# Antibody Fv design against a Eubacteriales CpXC domain-containing protein

## The starting design

The target is a CpXC domain-containing protein from Eubacteriales, possibly a single domain of it.

Target sequence: MCKNCGQIHFYDRFRSTLQYSHEISKIRGLVDCGDMVVESGTIPLEEVRGEIRGYFRHEVRCTICGQRFAVWLDTSDGSGGLSPLN

Starting Fv: VH: QVQLVQSGGEVKKPGASVKVSCKASGYGATLGGISWVRQAPGQGLEWMGWIDADSGDTNYEQKFQGRVTMTTDTSTGTAYMELRSLTSDDTAVYYCARIPIRDDGSPVRLGMFVWGQGTTVTVSS VL: DIQLTQSPDSLAVSLGERATINCKSSQSLFDSDLGKNLLAWYQQKPGQPPKLLIYWASTRKSGVPDRFSGSGSGTDFTLTISSLQAEDVAVYYCQQDYSDSYTFGGGTKVDIK

Predicted starting complex, target first:
């Protein structure tokens, strides 16, 4: 896993919407500088802000090494996570 | 988020040198690769070269070979571009722009996502 | 040496109308390993640095309004603004990073008619 990807922590579940927001903010910074790209998302990544309510899923790829990740949250049942993708 | 902050504007006489700095800041900020681009008044953008901050490897545009030196200081997160033997044709705004660099030293070819604010260099007698 | 030729040099378009900017490359910009055309589009307003809009010829950078789109392949590329807004008045540049010597097109100034 490259140095860029080493910043990414995996979660089977987020403890809170705040933890999700923190990880999304980190990913947004990486996308904004070109270290990651968004491959798909339920809404544009820059629109995940303010009150976190609903279902969000984004798939991103590290431009340095090609490793892909999924990050998601469903506030209706509290499920969510951040994990590598093949 | 990564930001690039450049040194202030300078006025130089012909024959002098100028050294412009470009400092990366923000959470998780790394220099990666730094490209230098200039723009003369009323003119288009002219790429000057880039430097890999980790290796120090440079790639200069042929026009600037022998007149330009690009360096980095990784301990401060700062890149430098020095242009020597200035003439009035070197009057321009000088920009730094960040490019991602793979571990093998090759640039990720995406375009330039983050730009400094520019440094105005005026060369006059 | 890859040359990029933009046309037109300047363009006046009524608010809400389509603006079309062309960029021609002296050689193909298609990278077979990535499966992408290595051409980017930038917007520059007076007194500001360039701002990346489009990379890989057609991929919009996150946060760029969807009225901006890029198209084309090989040697012929187009930037389209589907409904020109007042804030879109700027100079637009294409840029290739296919070769080791990154080059820019000469720019296209877009104004309101």
């Amino acid at each position: 896993m490259c140095k860029n990807c080493g910043q990414i922590h995996f979660y089977d579940r987020f403890r809170s919407t705040l933890q999700y927001s923190h990880e999304i903010s980190k990913i947004r910074g990486l996308v904004d500088c070109g270290d990651m790209v968004v491959e798909s998302g339920t809404i544009p990544l820059e629109e995940v802000r303010g009150e976190i309510r609903g279902y969000f899923r984004h798939e991103v790829r590290c431009t340095i090494c090609g490793q892909r990740f999924a990050v998601w949250l469903d506030t209706s049942d509290g499920s969510g996570g951040l994990s590598p993708l093949n | 988020q990564v930001q690039l902050v450049q040194s202030g504007g300078e006025v130089k006489k012909p024959g002098a040198s100028v050294k412009v700095s470009c400092k990366a800041s923000g959470y998780g900020a790394t220099l990666g690769g730094i490209s230098w681009v200039r723009q003369a008044p009323g003119q288009g953008l002219e790429w000057m070269g880039w430097i890999d901050a980790d290796s120090g490897d440079t790639n200069y545009e042929q026009k600037f070979q022998g007149r330009v030196t690009m360096t980095t200081d990784t301990s401060t997160g700062t890149a430098y571009m020095e242009l020597r033997s200035l003439t009035s044709d070197d009057t321009a705004v000088y920009y730094c722009a960040r490019i991602p660099i793979r571990d093998d030293g090759s640039p990720v070819r995406l375009g330039m996502f983050v730009w400094g604010q520019g440094t105005t260099v005026t060369v006059s007698s | 040496d890859i040359q990029l030729t933009q046309s037109p040099d300047s363009l006046a378009v009524s608010l809400g109308e389509r603006a079309t900017i062309n960029c021609k490359s002296s050689q193909s910009l298609f990278d077979s390993d990535l499966g992408k055309n290595l051409l980017a589009w930038y917007q520059q307003k007076p007194g500001q640095p360039p701002k990346l809009l489009i990379y890989w010829a057609s991929t919009r950078k996150s946060g760029v309004p969807d009225r901006f789109s890029g198209s084309g392949s090989g040697t012929d590329f187009t930037l389209t603004i589907s409904s020109l807004q007042a804030e879109d008045v700027a100079v637009y540049y294409c840029q290739q990073d296919y070769s080791d010597s990154y080059t820019f097109g000469g720019g296209t100034k877009v104004d309101i008619k």

Residues are numbered sequentially along each chain. Antibody residues are labelled HC (heavy chain) or LC (light chain), and unlabelled ones belong to the target. All structures and outcomes here come from computational prediction and may differ from real binding.

The Fv sits over C33, G34 and D35, where a target helix runs into a loop. HC V2, F113 and V114 surround C33, HC P100 and F113 cover G34, and HC R98 pairs with D35. Further along CDR-H3, HC V108 and L110 rest on T63, while HC Y27 meets K26. LC Y55 lies against V37, and LC S62 and G63 hydrogen-bond to E46.

Each design is compared with the reference, the best design so far, and its mutations are carried forward only if it does better.

## CDR-H3 and its flanking contacts

The first design, HC V108->I, lengthens the CDR-H3 side chain that rests on T63. Predicted affinity falls sharply. The complex cannot be placed reliably, so the cause is uncertain, but there may be little room for an extra carbon.

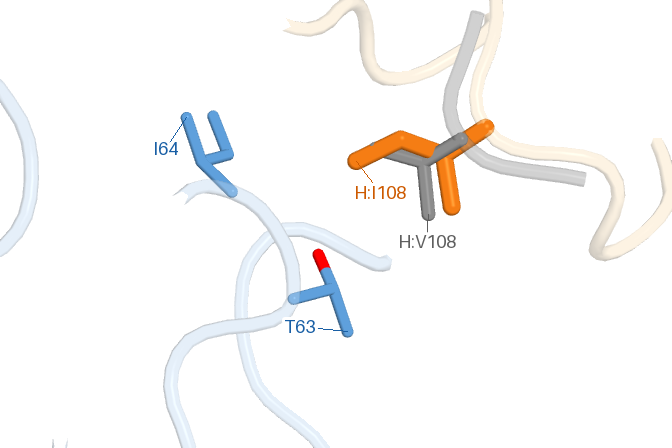
HC V108->I near T63 and I64, with the old side chain gray, the new one orange and target residues blue. Dashes in these pictures mark polar contacts in a single prediction; the text follows the consensus of the predictions, so the two can differ.

HC R98->I replaces the CDR-H3 arginine that forms a salt bridge with D35 and a hydrogen bond to the C33 backbone. The modelled interface deteriorates badly, leaving no dependable pose. Isoleucine can make neither interaction and would probably leave the D35 carboxylate without a partner.

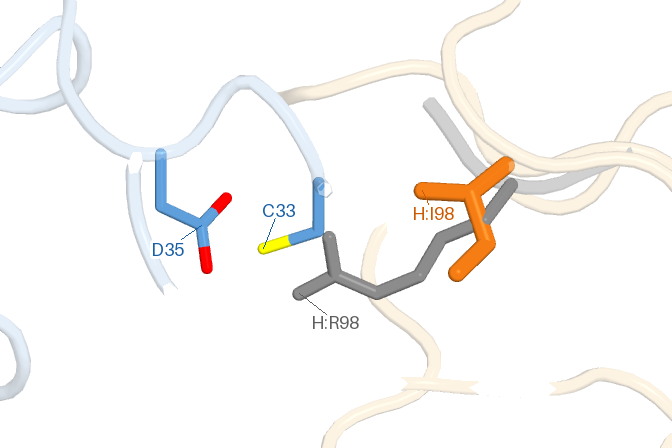
HC R98->I near C33 and D35, overlaid on the reference pose.

Next, HC Y27->Q changes the CDR-H1 ring lying against K26, and HC P100->A changes the CDR-H3 residue covering G34. Together they bring a large fall in predicted affinity. The pose is uncertain. Both mutations remove nonpolar surface, but this design cannot apportion the loss between them.

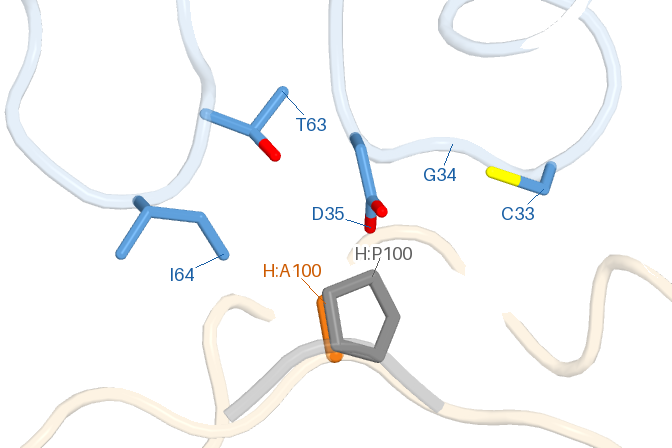
HC P100->A near G34 and its neighbours, overlaid on the reference pose.

In the framework, LC Y55->D puts an acid in place of the ring against V37. The modelled interface deteriorates severely. No reliable pose emerges, but a short, charged side chain is likely a poor cover for valine, and burying it would mean stripping away its water.

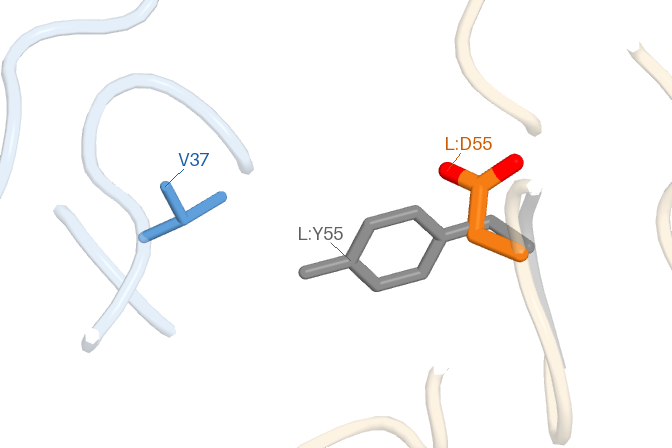
LC Y55->D beside V37, overlaid on the reference pose.

## Around D32, C33 and D35

HC V114->R swaps a CDR-H3 valine touching C33 for a long, positive side chain. Predicted affinity falls. The arginine forms a salt bridge with D32, and HC V2 and Y27 gain contacts with G29 and S25. However, HC 114 no longer covers C33, and HC R98 trades its hydrogen bond to that residue for simple contact. The new ion pair apparently does not repay the disturbed fit.

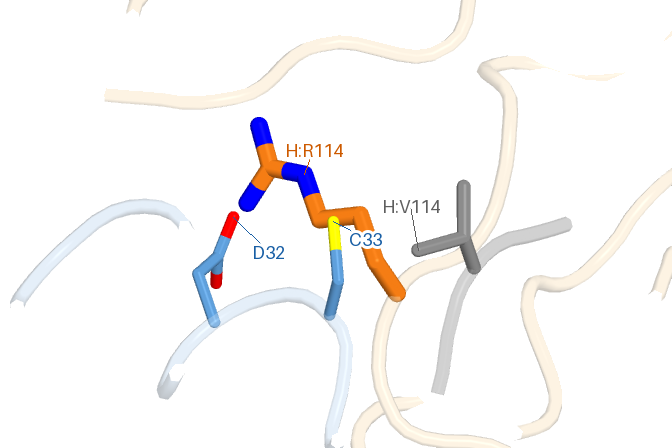
HC V114->R beside D32 and C33.

HC R98->T puts a small polar residue at the position that holds D35 and the C33 backbone. Predicted affinity drops steeply, and the binding mode becomes unclear. Threonine can hydrogen-bond, but it is short and neutral. Taken with the isoleucine design, this suggests that the site needs arginine's reach and charge.

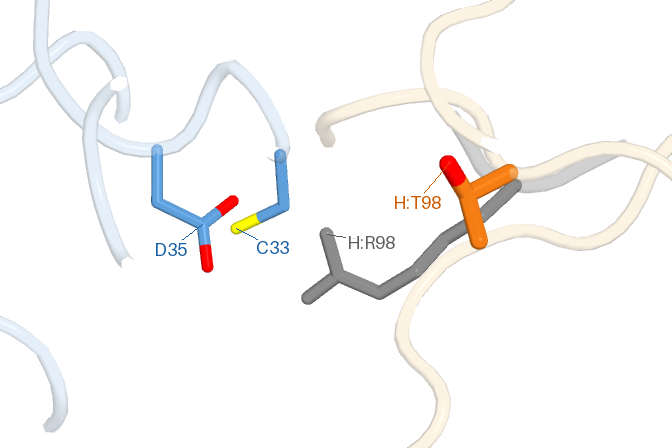
HC R98->T near C33 and D35, overlaid on the reference pose.

One design combines HC F113->V, at the CDR-H3 ring over C33 and G34, with LC K61->N, at a CDR-L2 lysine that only grazes D32. The modelled interface deteriorates, and its contacts cannot be read with confidence. Either the smaller cover over C33 or the loss of positive charge near D32 could be responsible.

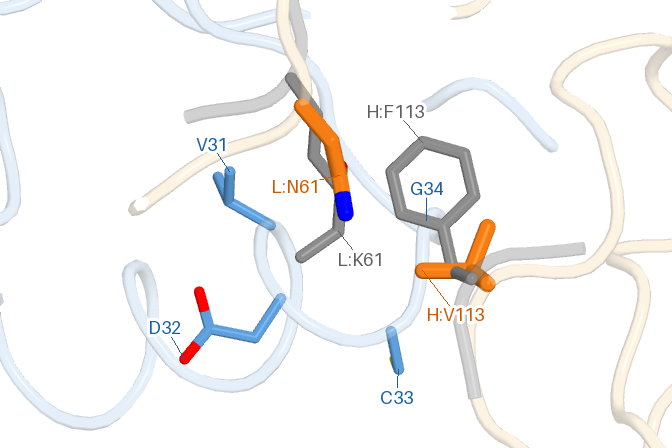
HC F113->V and LC K61->N near V31, D32, C33 and G34.

## Contacts with Q7, E46 and G34

HC G28->H adds a side chain where CDR-H1 passes close to Q7, while LC S62->H replaces the CDR-L2 serine bonded to E46. Predicted affinity is essentially unchanged, so the reference stays. HC H28 hydrogen-bonds to Q7 and touches K26. LC H62 contacts V31, V38, P44 and L45, and hydrogen-bonds to E46 and the L45 backbone. HC R98 gains contact with C33, but LC G63 loses its bond to E46. The cost of burying polar rings may offset the added contacts.

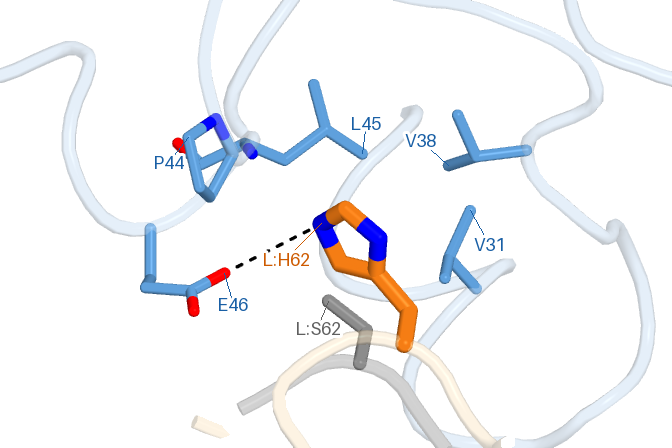
LC S62->H among V31, V38, P44, L45 and E46.

HC P100->K places a long, charged residue over G34, and LC S62->T adds a methyl group to the serine that bonds to E46. Here predicted affinity falls. With no trustworthy pose, neither mutation can be singled out, though lysine may be hard to accommodate against the target backbone.

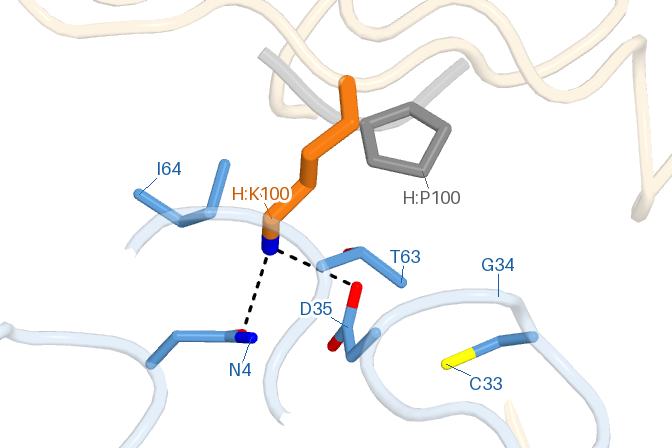
HC P100->K near C33, G34, D35, T63 and I64.

## Along the CDR-H3 loop

HC R102->L changes an arginine that makes only marginal contact with T63 and I64. The modelled interface deteriorates greatly and the pose is ill-defined. Such light contacts do not explain the result; the arginine may instead support the loop's own shape.

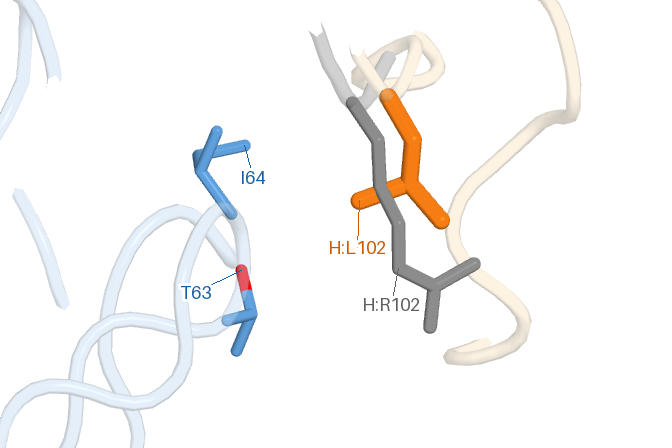
HC R102->L near T63 and I64, overlaid on the reference pose.

HC P100->A now appears alone, shrinking the residue over G34. Predicted affinity falls, though less than when HC Y27->Q accompanies it, which suggests that the tyrosine mutation carries its own cost. The pose is again uncertain. Alanine may reproduce neither proline's contact nor the backbone shape it allows.

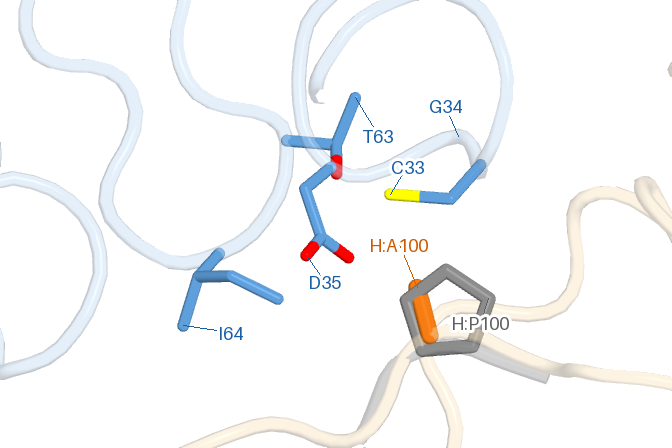
HC P100->A near C33, G34, D35, T63 and I64.

With HC F113->L, the ring over C33 and G34 becomes a branched aliphatic group. The result is a large fall in predicted affinity, without a settled pose. Greasiness alone seems insufficient: a flat ring probably lies better against the backbone that glycine leaves exposed. The earlier design containing HC F113->V fits this reading.

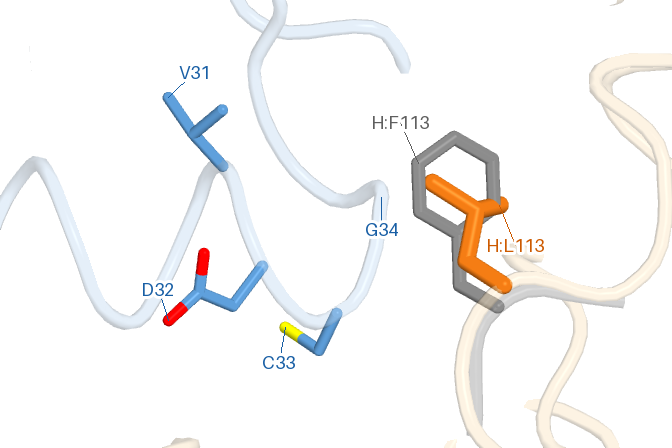
HC F113->L near V31, D32, C33 and G34.

HC P100->L brings a bulkier nonpolar residue to the contact with G34. The modelled interface deteriorates strongly. The Fv has no clear placement, but the larger loss than with alanine suggests that space here is tight.

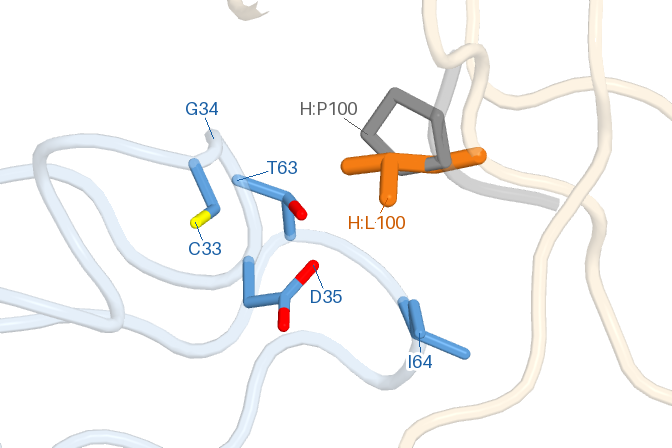
HC P100->L near C33, G34, D35, T63 and I64.

## The light chain face

LC S62->M exchanges the serine bonded to E46 for a long, flexible, nonpolar residue. Predicted affinity rises sharply, and this design becomes the reference. The methionine gives up the hydrogen bond and settles among R28, V31, D32, L45 and E46, while LC K61 gains a salt bridge with D32. It probably fills a hollow between helices, lined by V31, L45 and the carbon stems of charged residues. Histidine reaches the same area but is more rigid and polar.

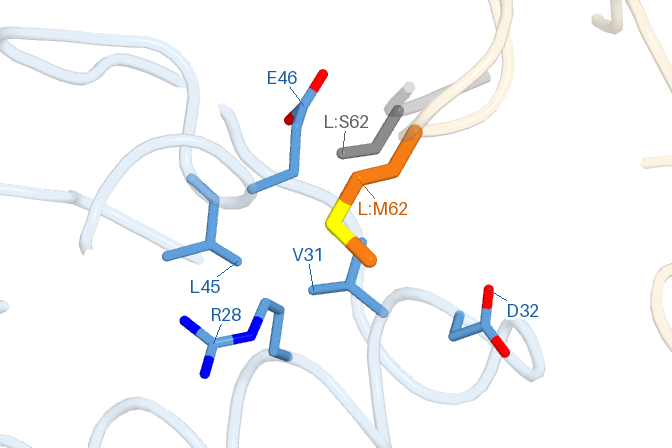
LC S62->M among R28, V31, D32, L45 and E46.

LC Y55->F removes the hydroxyl from the ring against V37, and LC Y102->W enlarges a CDR-L3 residue with no lasting target contact. The modelled interface improves, and both mutations join the reference. LC F55 still covers V37, and LC W102 still makes no steady contact. HC V108 gains contact with I64, while HC L110 loses contact with V37 and HC R98 loses its bond to the C33 backbone. A less polar ring may suit V37, or tryptophan may help position CDR-H3; the effects cannot be separated.

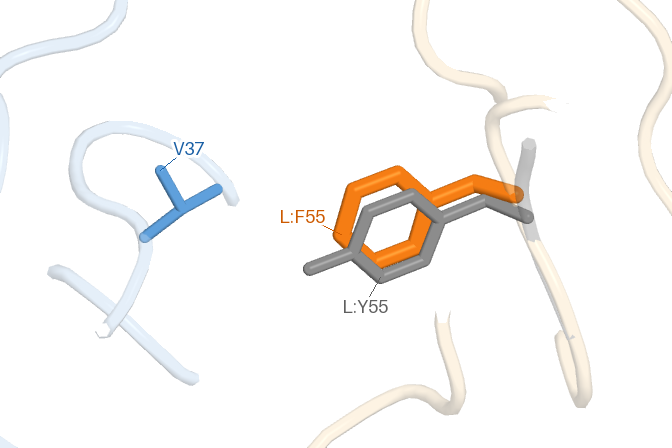
LC Y55->F beside V37.

## The heavy chain loops near I64 and Q7

HC P100->G removes the side chain over G34, and HC D103->V replaces a CDR-H3 acid that only brushes C2 and I64. Predicted affinity rises, making this the new reference. HC V103 lies against I64 and C65 and forms a backbone-to-backbone hydrogen bond with I64. HC G100 just skims I64, HC L110 now covers G34 and V37, and HC V108 loses its I64 contact. Valine plausibly suits this nonpolar patch better than aspartate, and glycine may let the loop adjust, but neither is tested alone.

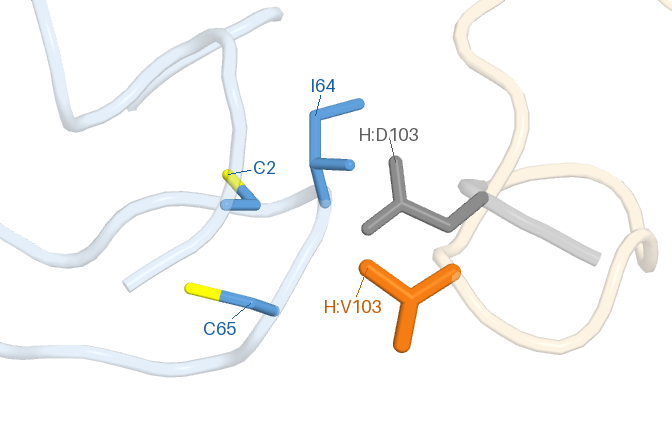
HC D103->V near C2, I64 and C65.

HC G28->T, close to Q7, is paired with HC I101->F, a CDR-H3 position in faint contact with I64. The modelled interface is about as good as before, and neither mutation is kept. HC T28 touches L30, while HC F101 remains at the fringe of I64. Both positions seem tolerant but peripheral.

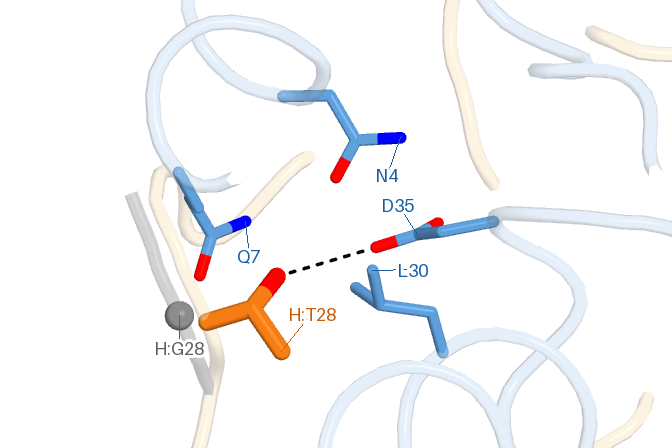
HC G28->T near N4, Q7, L30 and D35.

## The assembled interface

The best design carries HC P100->G and D103->V with LC Y55->F, S62->M and Y102->W. Its predicted affinity is far above that of the start, and its interface is modelled confidently. Alongside the contacts described above, HC A29 and T30 meet K3, and LC W56 helps cover V37.

Final Fv: VH: QVQLVQSGGEVKKPGASVKVSCKASGYGATLGGISWVRQAPGQGLEWMGWIDADSGDTNYEQKFQGRVTMTTDTSTGTAYMELRSLTSDDTAVYYCARIGIRVDGSPVRLGMFVWGQGTTVTVSS VL: DIQLTQSPDSLAVSLGERATINCKSSQSLFDSDLGKNLLAWYQQKPGQPPKLLIFWASTRKMGVPDRFSGSGSGTDFTLTISSLQAEDVAVYYCQQDYSDSWTFGGGTKVDIK

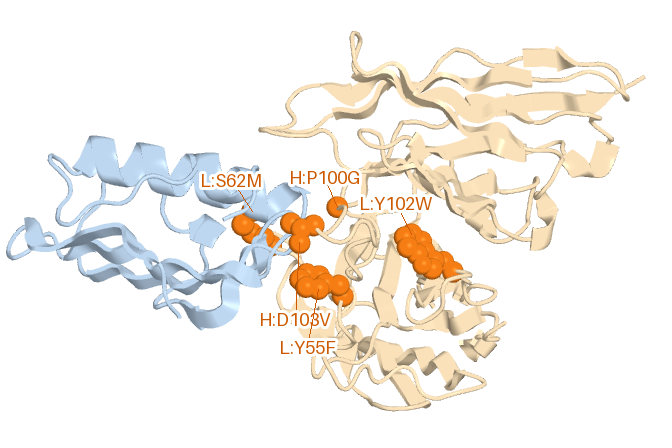
The final complex, with the target pale blue, the Fv pale orange and side chains that differ from the start as orange spheres.

## What this target wants

The predictions favor a closely fitted core over C33, G34 and D35: arginine at HC 98 for the salt bridge, phenylalanine at HC 113 and a compact nonpolar residue at HC 114. On the light chain, they favor methionine at LC 62 against V31 and L45, the clearest gain from a single mutation. LC K61 pairs with D32 beside it, and V37 is best met by an aromatic ring at LC 55.

At the T63 to C65 loop, the predictions favor keeping HC V108 and R102, and adding valine at HC 103 together with glycine at HC 100. They argue against alanine or bulky residues at HC 100, short neutral residues at HC 98, aliphatic replacements at HC 113 and an acid facing V37. Extra polar contacts at the rim, or a salt bridge gained by disturbing the fit around C33, bring no predicted benefit.